Scientist: The target is the BH2960 protein from Halalkalibacterium halodurans: MSQHFAMERQALRQLRKLRVEKRPESVLQSLYAQAILEYAIFAYRKKEIDEAIDQALEKRDQDAFMSLTNKRQVFIDEYKNGKIVEEQGHKLQLLFF

The starting binder is this nanobody, with residues numbered sequentially along each chain: QVKLEESGGGLVQAGGSLRLSCAASERTFGDAVVAWFRQAPGAEREFVAVINWSYGVTYYADSVKGRFTISRDNAKVTVYLQMNNLKREDTAVYFCAVSRSGRFSISDEDFEYWGQGTQVTVSS

Folding the sequences together gives this model.
């Protein structure tokens, strides 16, 4: 079971609530598209940072490793409280951890 | 000020293909979101496809999914829309649009910069 799947279920639950409240389908589609884009960007950035750290370890490049570890912490801090996407005043909270 | 130039439109038989291009005046789109919209005569403008320039993440309208592919060429600072298996219902003026706010949306209200459009006409 992956963290990616759990985060998507939280977003889907929020979208189902908006559908029960009969919000316009265009709003739901926009929020869903925004969520897909945000989760894809998160996954790409995480992979990029993790791969860079692995390369620094392979080269035994201590300065690069320390710099990249700091970058990874900044990345974690950027996402730890999630992100909010919005369409016409309707909000969807996205969780990544 | 982003200037967008669409090209590649034209007349095509149903079942055929076209590739649209959207070239920017800038050296890069950066973190922009680039979309294609279309408008048929007498209809509202509708979303077709979107790509995040930096990461290449895409999203499609249900009506074109599986037939259209949006892509990018970093070197040419150009976004493409490959349209396959064209139908008469695809007849419209196609617009390239850019949002630089970092907001990922399929609503035309969220796009600040628009091309002038290129006509696609699908005959039977």
């Amino acid at each position: 079971m992956s963290q990616h799947f759990a985060m998507e279920r939280q977003a889907l639950r929020q979208l189902r609530k908006l559908r029960v409240e009969k919000r316009p389908e265009s709003v739901l589609q926009s929020l869903y598209a925004q969520a897909i884009l945000e989760y894809a960007i998160f996954a790409y950035r995480k992979k990029e940072i993790d791969e860079a750290i692995d390369q620094a370890l392979e080269k035994r490049d201590q300065d690069a490793f320390m710099s990249l570890t700091n970058k990874r912490q900044v990345f974690i801090d950027e996402y730890k409280n999630g992100k909010i996407v919005e369409e016409q005043g309707h909000k969807l909270q996205l969780l990544f951890f | 000020q982003v200037k967008l130039e669409e090209s590649g439109g034209g007349l095509v038989q149903a079942g055929g293909s076209l590739r649209l291009s959207c070239a920017a005046s800038e050296r890069t789109f950066g973190d922009a979101v680039v979309a294609w919209f279309r408008q048929a005569p007498g209809a509202e403008r509708e979303f077709v496809a979107v790509i995040n320039w930096s990461y290449g993440v895409t999203y499609y309208a249900d009506s074109v999914k599986g037939r259209f592919t949006i892509s990018r060429d970093n070197a040419k600072v150009t976004v493409y829309l490959q349209m396959n298996n064209l139908k008469r219902e695809d007849t419209a003026v196609y617009f390239c649009a850019v949002s630089r706010s970092g907001r990922f949306s399929i609503s035309d209200e969220d796009f600040e910069y628009w091309g002038q459009g290129t006509q696609v006409t699908v005959s039977s």

Colleague: Every structure here, and every gain, loss or tie, is a computational estimate rather than a measurement.

Scientist: I'm thinking about Ser107Asn in the binder's CDR3 loop, where the serine only grazes the target's Glu87. Worth it?

Colleague: Not for binding; essentially no change is expected. Asn107 hydrogen bonds to Glu87, while the binder's Tyr55 loses its packing against target Arg45. A new hydrogen bond may gain little when both partners could bond to water instead. The starting design remains the reference, the best so far, on which each step builds.

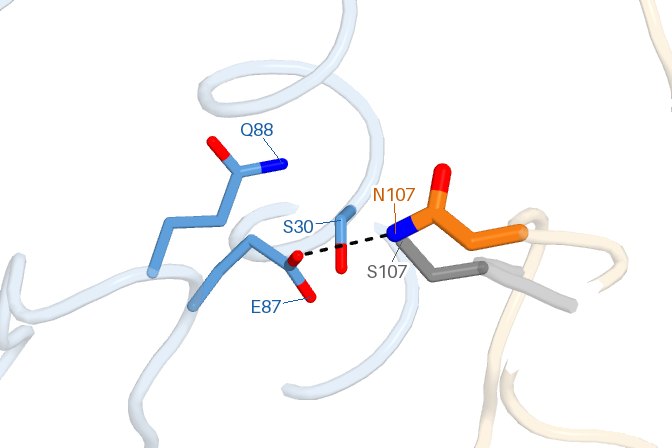
Ser107Asn, with the old side chain in gray, the new one in orange and target Ser30, Glu87 and Gln88 in blue. Each close-up shows one of several predicted models, with close polar atoms joined by dashes; the description keeps to bonds found in a majority of the models.

Scientist: Ile106, also in CDR3, rests against target Gln29 and Ser30. Give a verdict on Ile106Gln: tighter, looser or the same?

Colleague: Much looser, by prediction, and no reliable bound arrangement emerges. Although those target residues are polar, their stretch of helix seems to prefer a hydrophobic partner to an amide that must shed water to pack.

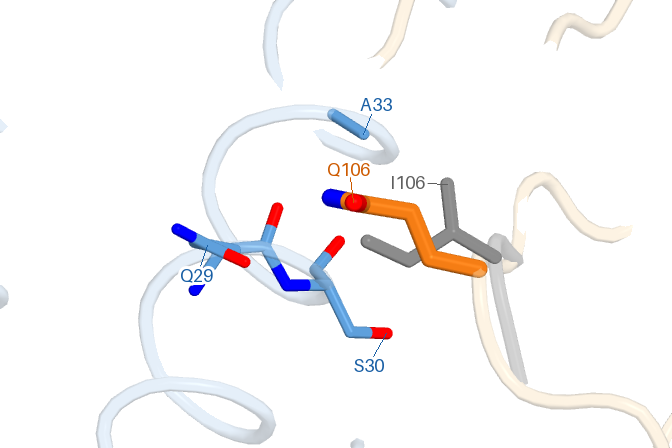
Ile106Gln overlaid on the reference pose, beside target Gln29, Ser30 and Ala33.

Scientist: In the binder's CDR2 loop, Tyr59 lies against target Tyr32, Ala33 and Ile36. Does Tyr59Met bind more tightly than the reference?

Colleague: No; predicted binding is weaker, and the binder's placement is uncertain. Methionine is hydrophobic enough for this patch, but its flexible chain may supply a less definite shape to pack against.

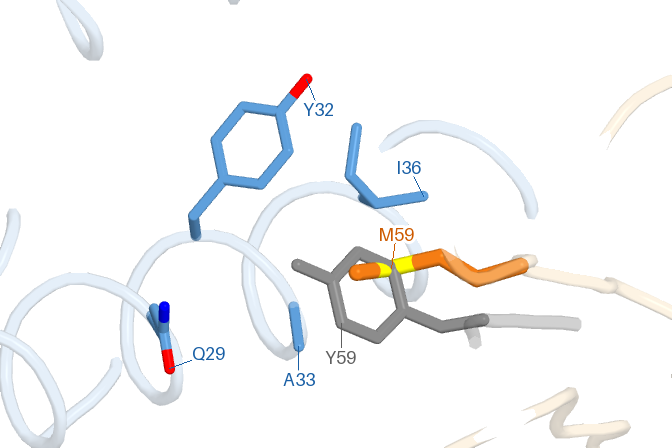
Tyr59Met near target Tyr32, Ala33 and Ile36.

Scientist: Asn52 in CDR2 just brushes target Ile41. How would you characterise the outcome of Asn52Asp?

Colleague: Severely impaired binding is predicted, with no trustworthy contacts to inspect. Aspartate is nearly the same shape as asparagine, so the likely problem is a negative charge beside a hydrophobic part of the target helix.

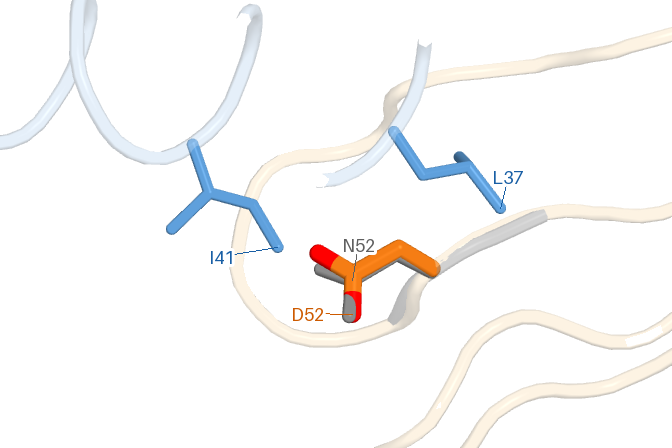
Asn52Asp overlaid on the reference pose, near target Leu37 and Ile41.

Scientist: Tyr55 in CDR2 packs against target Ile41, Tyr44 and Arg45. Is Tyr55Ile an improvement or a regression?

Colleague: A predicted regression, without a well-defined complex. Isoleucine keeps the hydrophobic character, but it probably cannot span that surface as tyrosine does, and it has no polar tip.

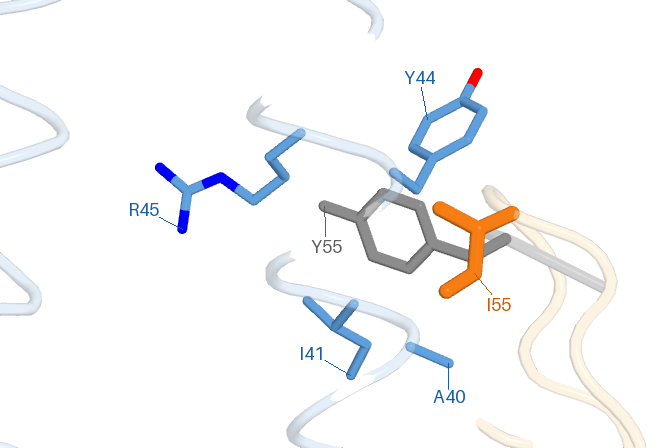
Tyr55Ile beside target Ile41, Tyr44 and Arg45.

Scientist: Arg103 in CDR3 forms a salt bridge with target Glu87 and a hydrogen bond to the backbone of Glu86. Is Arg103Leu worth making?

Colleague: Probably not; binding is predicted to fall, and the pose becomes doubtful. Leucine's side chain can make neither interaction with this acidic strand, which plausibly accounts for the loss.

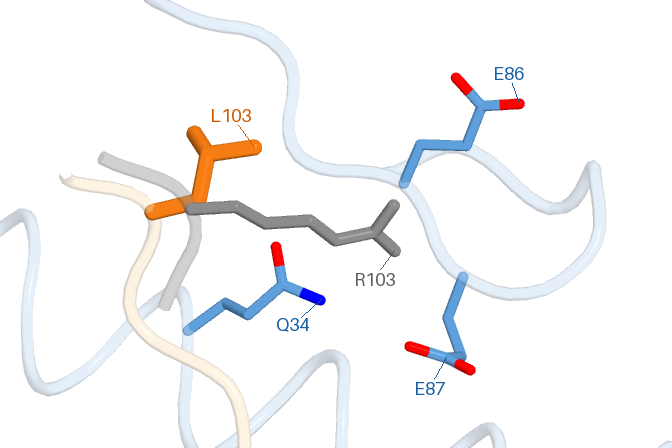
Arg103Leu overlaid on the reference pose, with target Gln34, Glu86 and Glu87.

Scientist: Back to the binder's Tyr55, lying on target Ile41, Tyr44 and Arg45. Is Tyr55Lys tighter, looser or the same?

Colleague: Far looser in the prediction, which finds no convincing way to seat the binder. Lysine removes the broad ring and brings a positive charge near Arg45, and either could hurt.

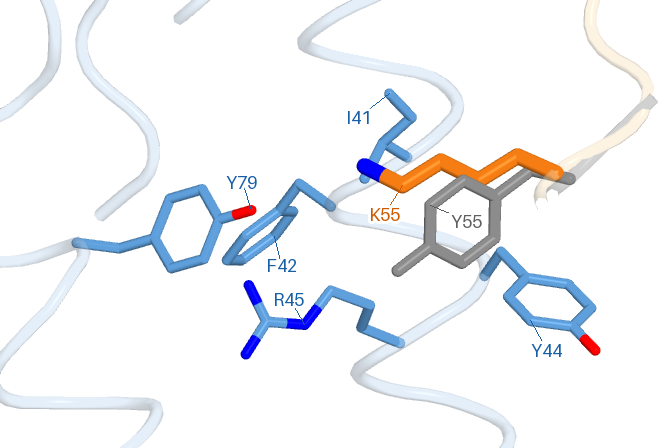
Tyr55Lys overlaid on the reference pose, near target Ile41, Tyr44 and Arg45.

Scientist: This step is Tyr59Val/Phe104Trp. The binder's Tyr59 touches target Tyr32, Ala33 and Ile36, and Phe104 in CDR3 touches target Gln34 and Leu37. Does this variant bind more tightly?

Colleague: Yes, it is predicted to bind much more tightly, and it becomes the reference. Val59 packs against target Ala33, Ile36 and Leu37, while Trp104 covers Ala33, Gln34 and Leu37. The binder's Asn52 now rests on target Ile41, and its Val57 gains contact with Ile41 and Tyr44. Its Arg103, however, loses both the salt bridge and the backbone hydrogen bond.

Fuller packing along the helix seems to outweigh those polar losses. Since the edits arrive together, this step cannot assign the credit to either.

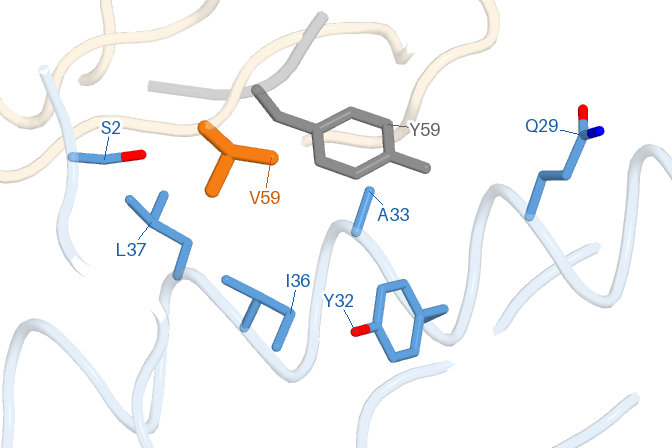
Tyr59Val among target Tyr32, Ala33, Ile36 and Leu37.

Scientist: With the binder's Trp104 now on target Ala33, Gln34 and Leu37, characterise the outcome of Trp104Val.

Colleague: Greatly impaired binding is expected, and no dependable pose remains. Valine is much smaller than tryptophan and probably leaves that part of the helix uncovered. Trp104 stays.

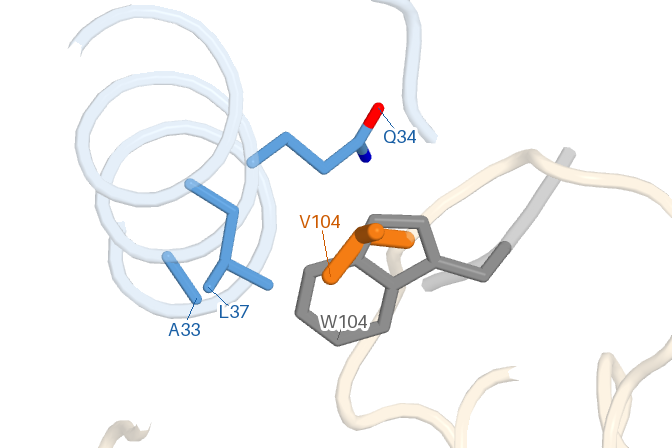
Trp104Val facing target Ala33, Gln34 and Leu37.

Scientist: The binder's Ser107 has no consistent contact with the target in this reference. Is Ser107Phe an improvement or a regression?

Colleague: A large predicted regression. The binding geometry is unresolved, so contacts don't explain it. Given that asparagine is tolerated in the starting design, this position may accept modest polar side chains but not a bulky hydrophobic ring.

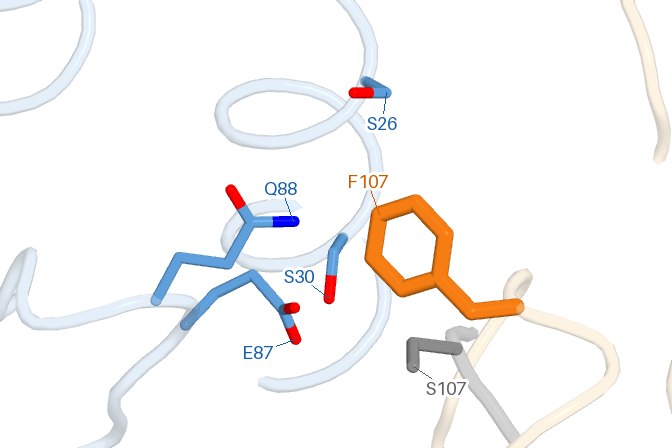
Ser107Phe near target Ser26, Ser30, Glu87 and Gln88.

Scientist: What about Tyr55Arg in the binder? The tyrosine still sits against target Ile41, Tyr44 and Arg45. Worth it?

Colleague: Probably not; binding is predicted to drop sharply, with no clear docking arrangement. Arginine has a flat end that can stack, but like lysine it may put an unwelcome positive charge beside Ile41 and Arg45.

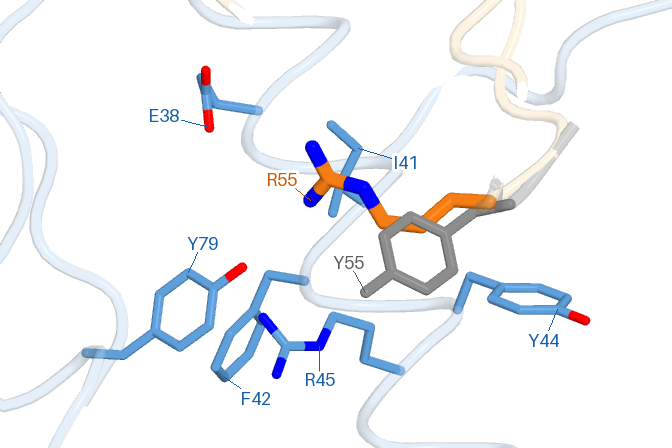
Tyr55Arg overlaid on the reference pose, with target Ile41, Tyr44 and Arg45.

Scientist: Take that same tyrosine, on target Ile41, Tyr44 and Arg45. What is the verdict on Tyr55Phe?

Colleague: Much looser, as computed, and the pose cannot be trusted. Phenylalanine lacks only the hydroxyl, so the ring alone appears insufficient. The hydroxyl may provide a hydrogen bond or suit a partly exposed edge of the interface.

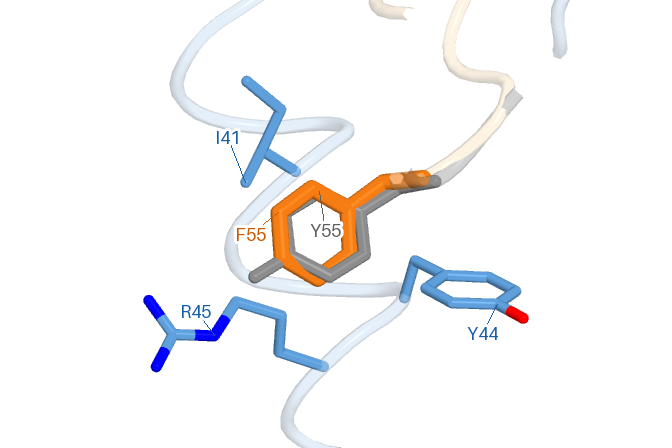
Tyr55Phe overlaid on the reference pose, beside target Ile41, Tyr44 and Arg45.

Scientist: The binder's Ile106 contacts target Gln29 and Ser30. Does Ile106Leu bind more tightly than the reference?

Colleague: Yes, tighter binding is predicted, and the edit joins the reference. Leu106 keeps those contacts, reaches target Ala33 and hydrogen bonds through its backbone to Ser30. Leucine is the same size as isoleucine but branches farther from the backbone, which may let the loop settle more snugly against the helix.

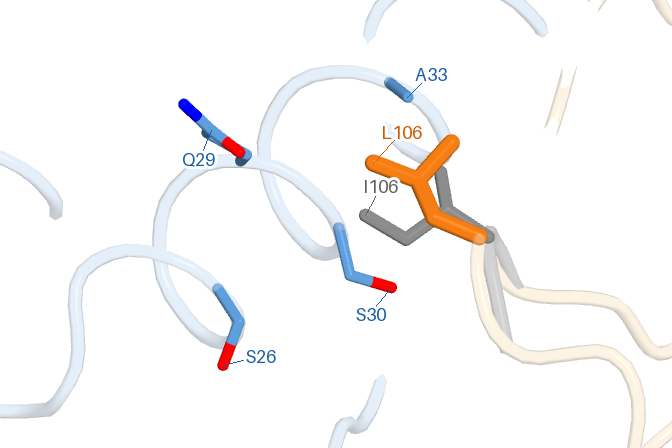
Ile106Leu with target Ser26, Gln29, Ser30 and Ala33.

Scientist: Characterise Tyr55Met, which replaces the binder's ring against target Ile41, Tyr44 and Arg45.

Colleague: Strongly impaired binding, according to the prediction, with the binder's position left unsettled. Methionine offers neither a rigid ring nor a hydroxyl, and the result fits the idea that this site wants both.

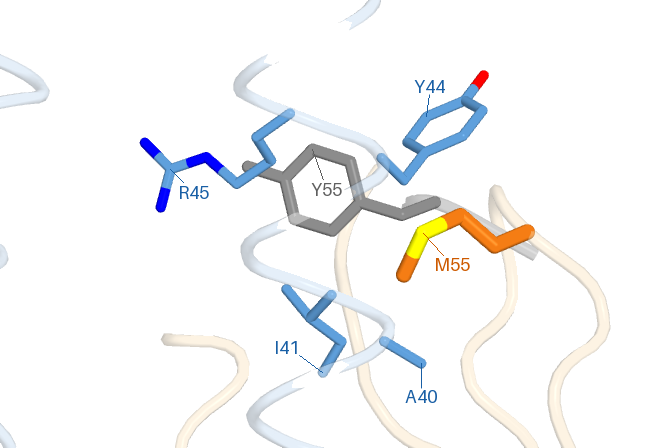
Tyr55Met near target Ala40, Ile41, Tyr44 and Arg45.

Scientist: Asp110 in CDR3 makes no lasting target contact now, though in the starting design it lies near target Glu87. Is Asp110Arg an improvement or a regression?

Colleague: A predicted improvement, and this is the new reference. Arg110 hydrogen bonds to the backbone of target Glu86, and the binder's Ser105 gains a hydrogen bond to target Ser30. A long, positive side chain probably suits this acidic strand better than a short, negative one, although no salt bridge appears.

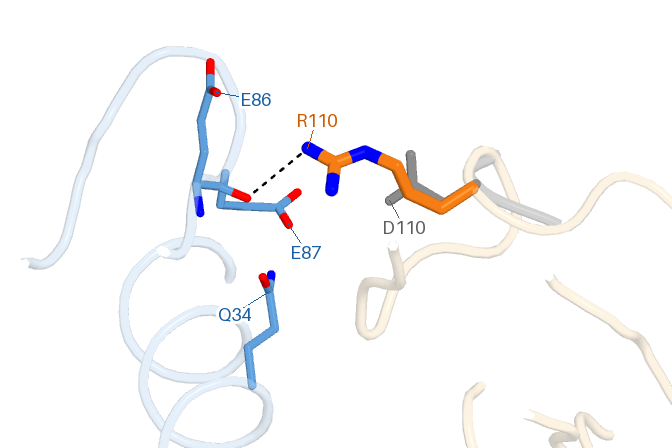
Asp110Arg beside target Gln34, Glu86 and Glu87.

Scientist: Consider Asn52Val/Leu106His. The binder's Asn52 rests on target Ile41. Its Leu106 touches target Gln29, Ser30 and Ala33, with a backbone hydrogen bond to Ser30. Worth it?

Colleague: Probably not; a steep fall in binding is predicted, and there is no credible complex to examine. Histidine at 106 may share glutamine's drawback of being too polar, but valine at 52 could also disturb CDR2. Their effects cannot be separated.

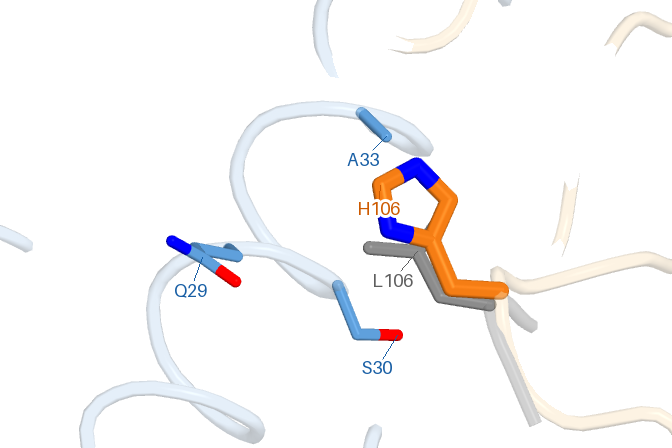
Leu106His facing target Gln29, Ser30 and Ala33.

Scientist: Thr58 in CDR2 only skims target Leu37, while the binder's Leu106 still lies on target Gln29, Ser30 and Ala33. Is Thr58Val/Leu106Gly tighter, looser or the same?

Colleague: Far looser, by prediction. Val58 still only skims Leu37, and Gly106 keeps the backbone hydrogen bond to Ser30 but loses the packing. The binder's Ser107 gains a hydrogen bond to target Glu87, while its Ser105 and Arg110 lose theirs to target Ser30 and Glu86, respectively. Removing leucine's side chain and making the loop more flexible is a plausible cause, though Thr58Val may contribute.

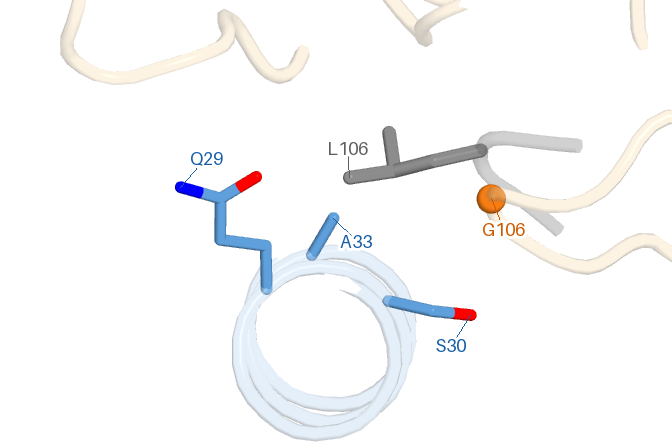
Leu106Gly beside target Gln29, Ser30 and Ala33.

Scientist: The binder's Val59 packs against target Ala33, Ile36 and Leu37. Does Val59Tyr, restoring the original residue, give tighter binding?

Colleague: No, predicted binding is essentially unchanged, so Val59 stays. Tyr59 touches target Gln3, Ala33 and Ile36. Elsewhere the binder's Val50 meets target Leu37, and its Arg103 forms a salt bridge with target Glu86. The tie suggests that Phe104Trp supplies most of the gain from Tyr59Val/Phe104Trp, although the reference has changed since that step.

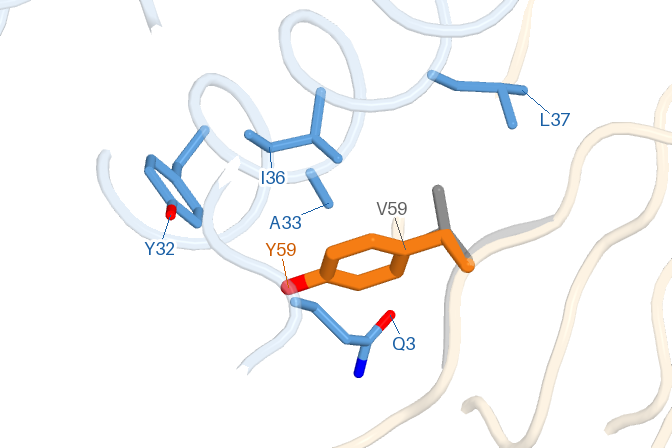
Val59Tyr among target Gln3, Ala33, Ile36 and Leu37.

Scientist: Ser105 in CDR3 hydrogen bonds to target Ser30 and Glu87. Is Ser105Asn an improvement or a regression?

Colleague: A predicted regression. Asn105 instead bonds to the backbone of target Glu86 and leans on Glu87, which also gains hydrogen bonds from the binder's Ser107 and Leu106 backbone. Meanwhile, the binder's Trp104 loses a backbone hydrogen bond to target Gln34, its Leu106 leaves target Ala33, and its Arg110 releases the Glu86 backbone. The larger side chain seems to draw the loop toward the strand at the expense of its fit on the helix.

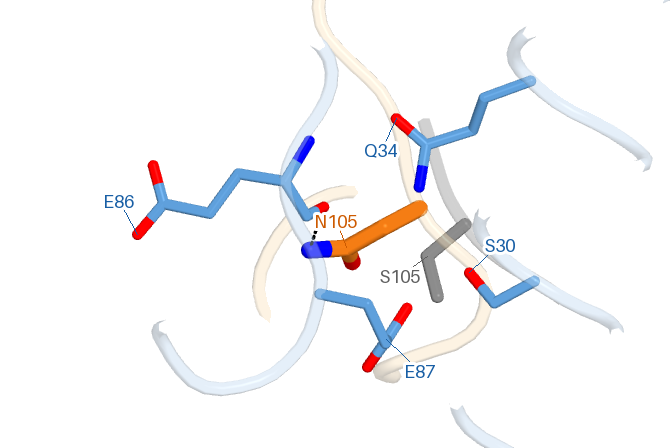
Ser105Asn with target Ser30, Gln34, Glu86 and Glu87.

Scientist: Which design comes out best overall?

Colleague: The one carrying Tyr59Val/Phe104Trp/Ile106Leu/Asp110Arg. It is predicted to bind far better than the start, and its interface is modelled with confidence. Its sequence is: QVKLEESGGGLVQAGGSLRLSCAASERTFGDAVVAWFRQAPGAEREFVAVINWSYGVTVYADSVKGRFTISRDNAKVTVYLQMNNLKREDTAVYFCAVSRSGRWSLSDERFEYWGQGTQVTVSS

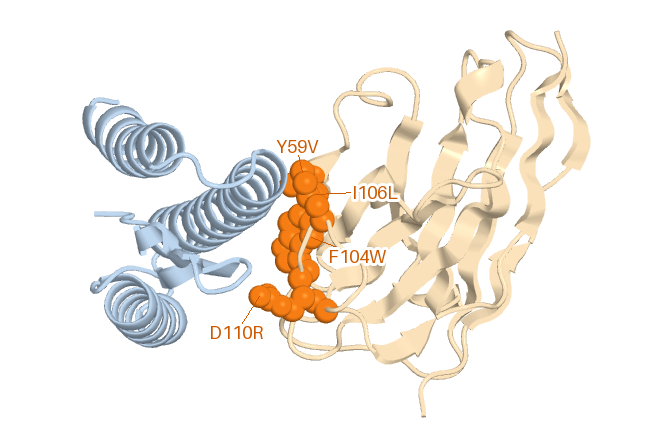
The whole final complex, with the target in pale blue, the binder in pale orange and the side chains that differ from the start as orange spheres.

Scientist: So what does this target want from a binder?

Colleague: The predictions favor close packing along the target's helical surface from Gln29 to Arg45. In CDR3, that means a large aromatic at 104, with tryptophan covering target Ala33, Gln34 and Leu37, and leucine at 106 against target Gln29, Ser30 and Ala33. Both also hydrogen bond to the helix through their backbones.

In CDR2, they favor tyrosine at 55 over every replacement tried. It packs against target Ile41, Tyr44 and Arg45, and hydrogen bonds to Arg45 in the final model. Neutral Asn52, hydrophobic Val57 and either valine or tyrosine at 59 complete the binder's cover of the helix.

Near the target's acidic strand, they favor a small serine at binder position 105, bridging target Ser30 and Glu87, and arginine at 110, reaching the Glu86 backbone. The binder's Arg103 is preferred to leucine in the starting design, though its contacts do not persist in the final one.

On the binder, the predictions argue against negative charge at 52, methionine at 59, a small side chain at 104, a polar one at 106 and a bulky ring at 107. They also suggest that extra hydrogen bonds to the strand are a poor trade when they cost contact with the helix.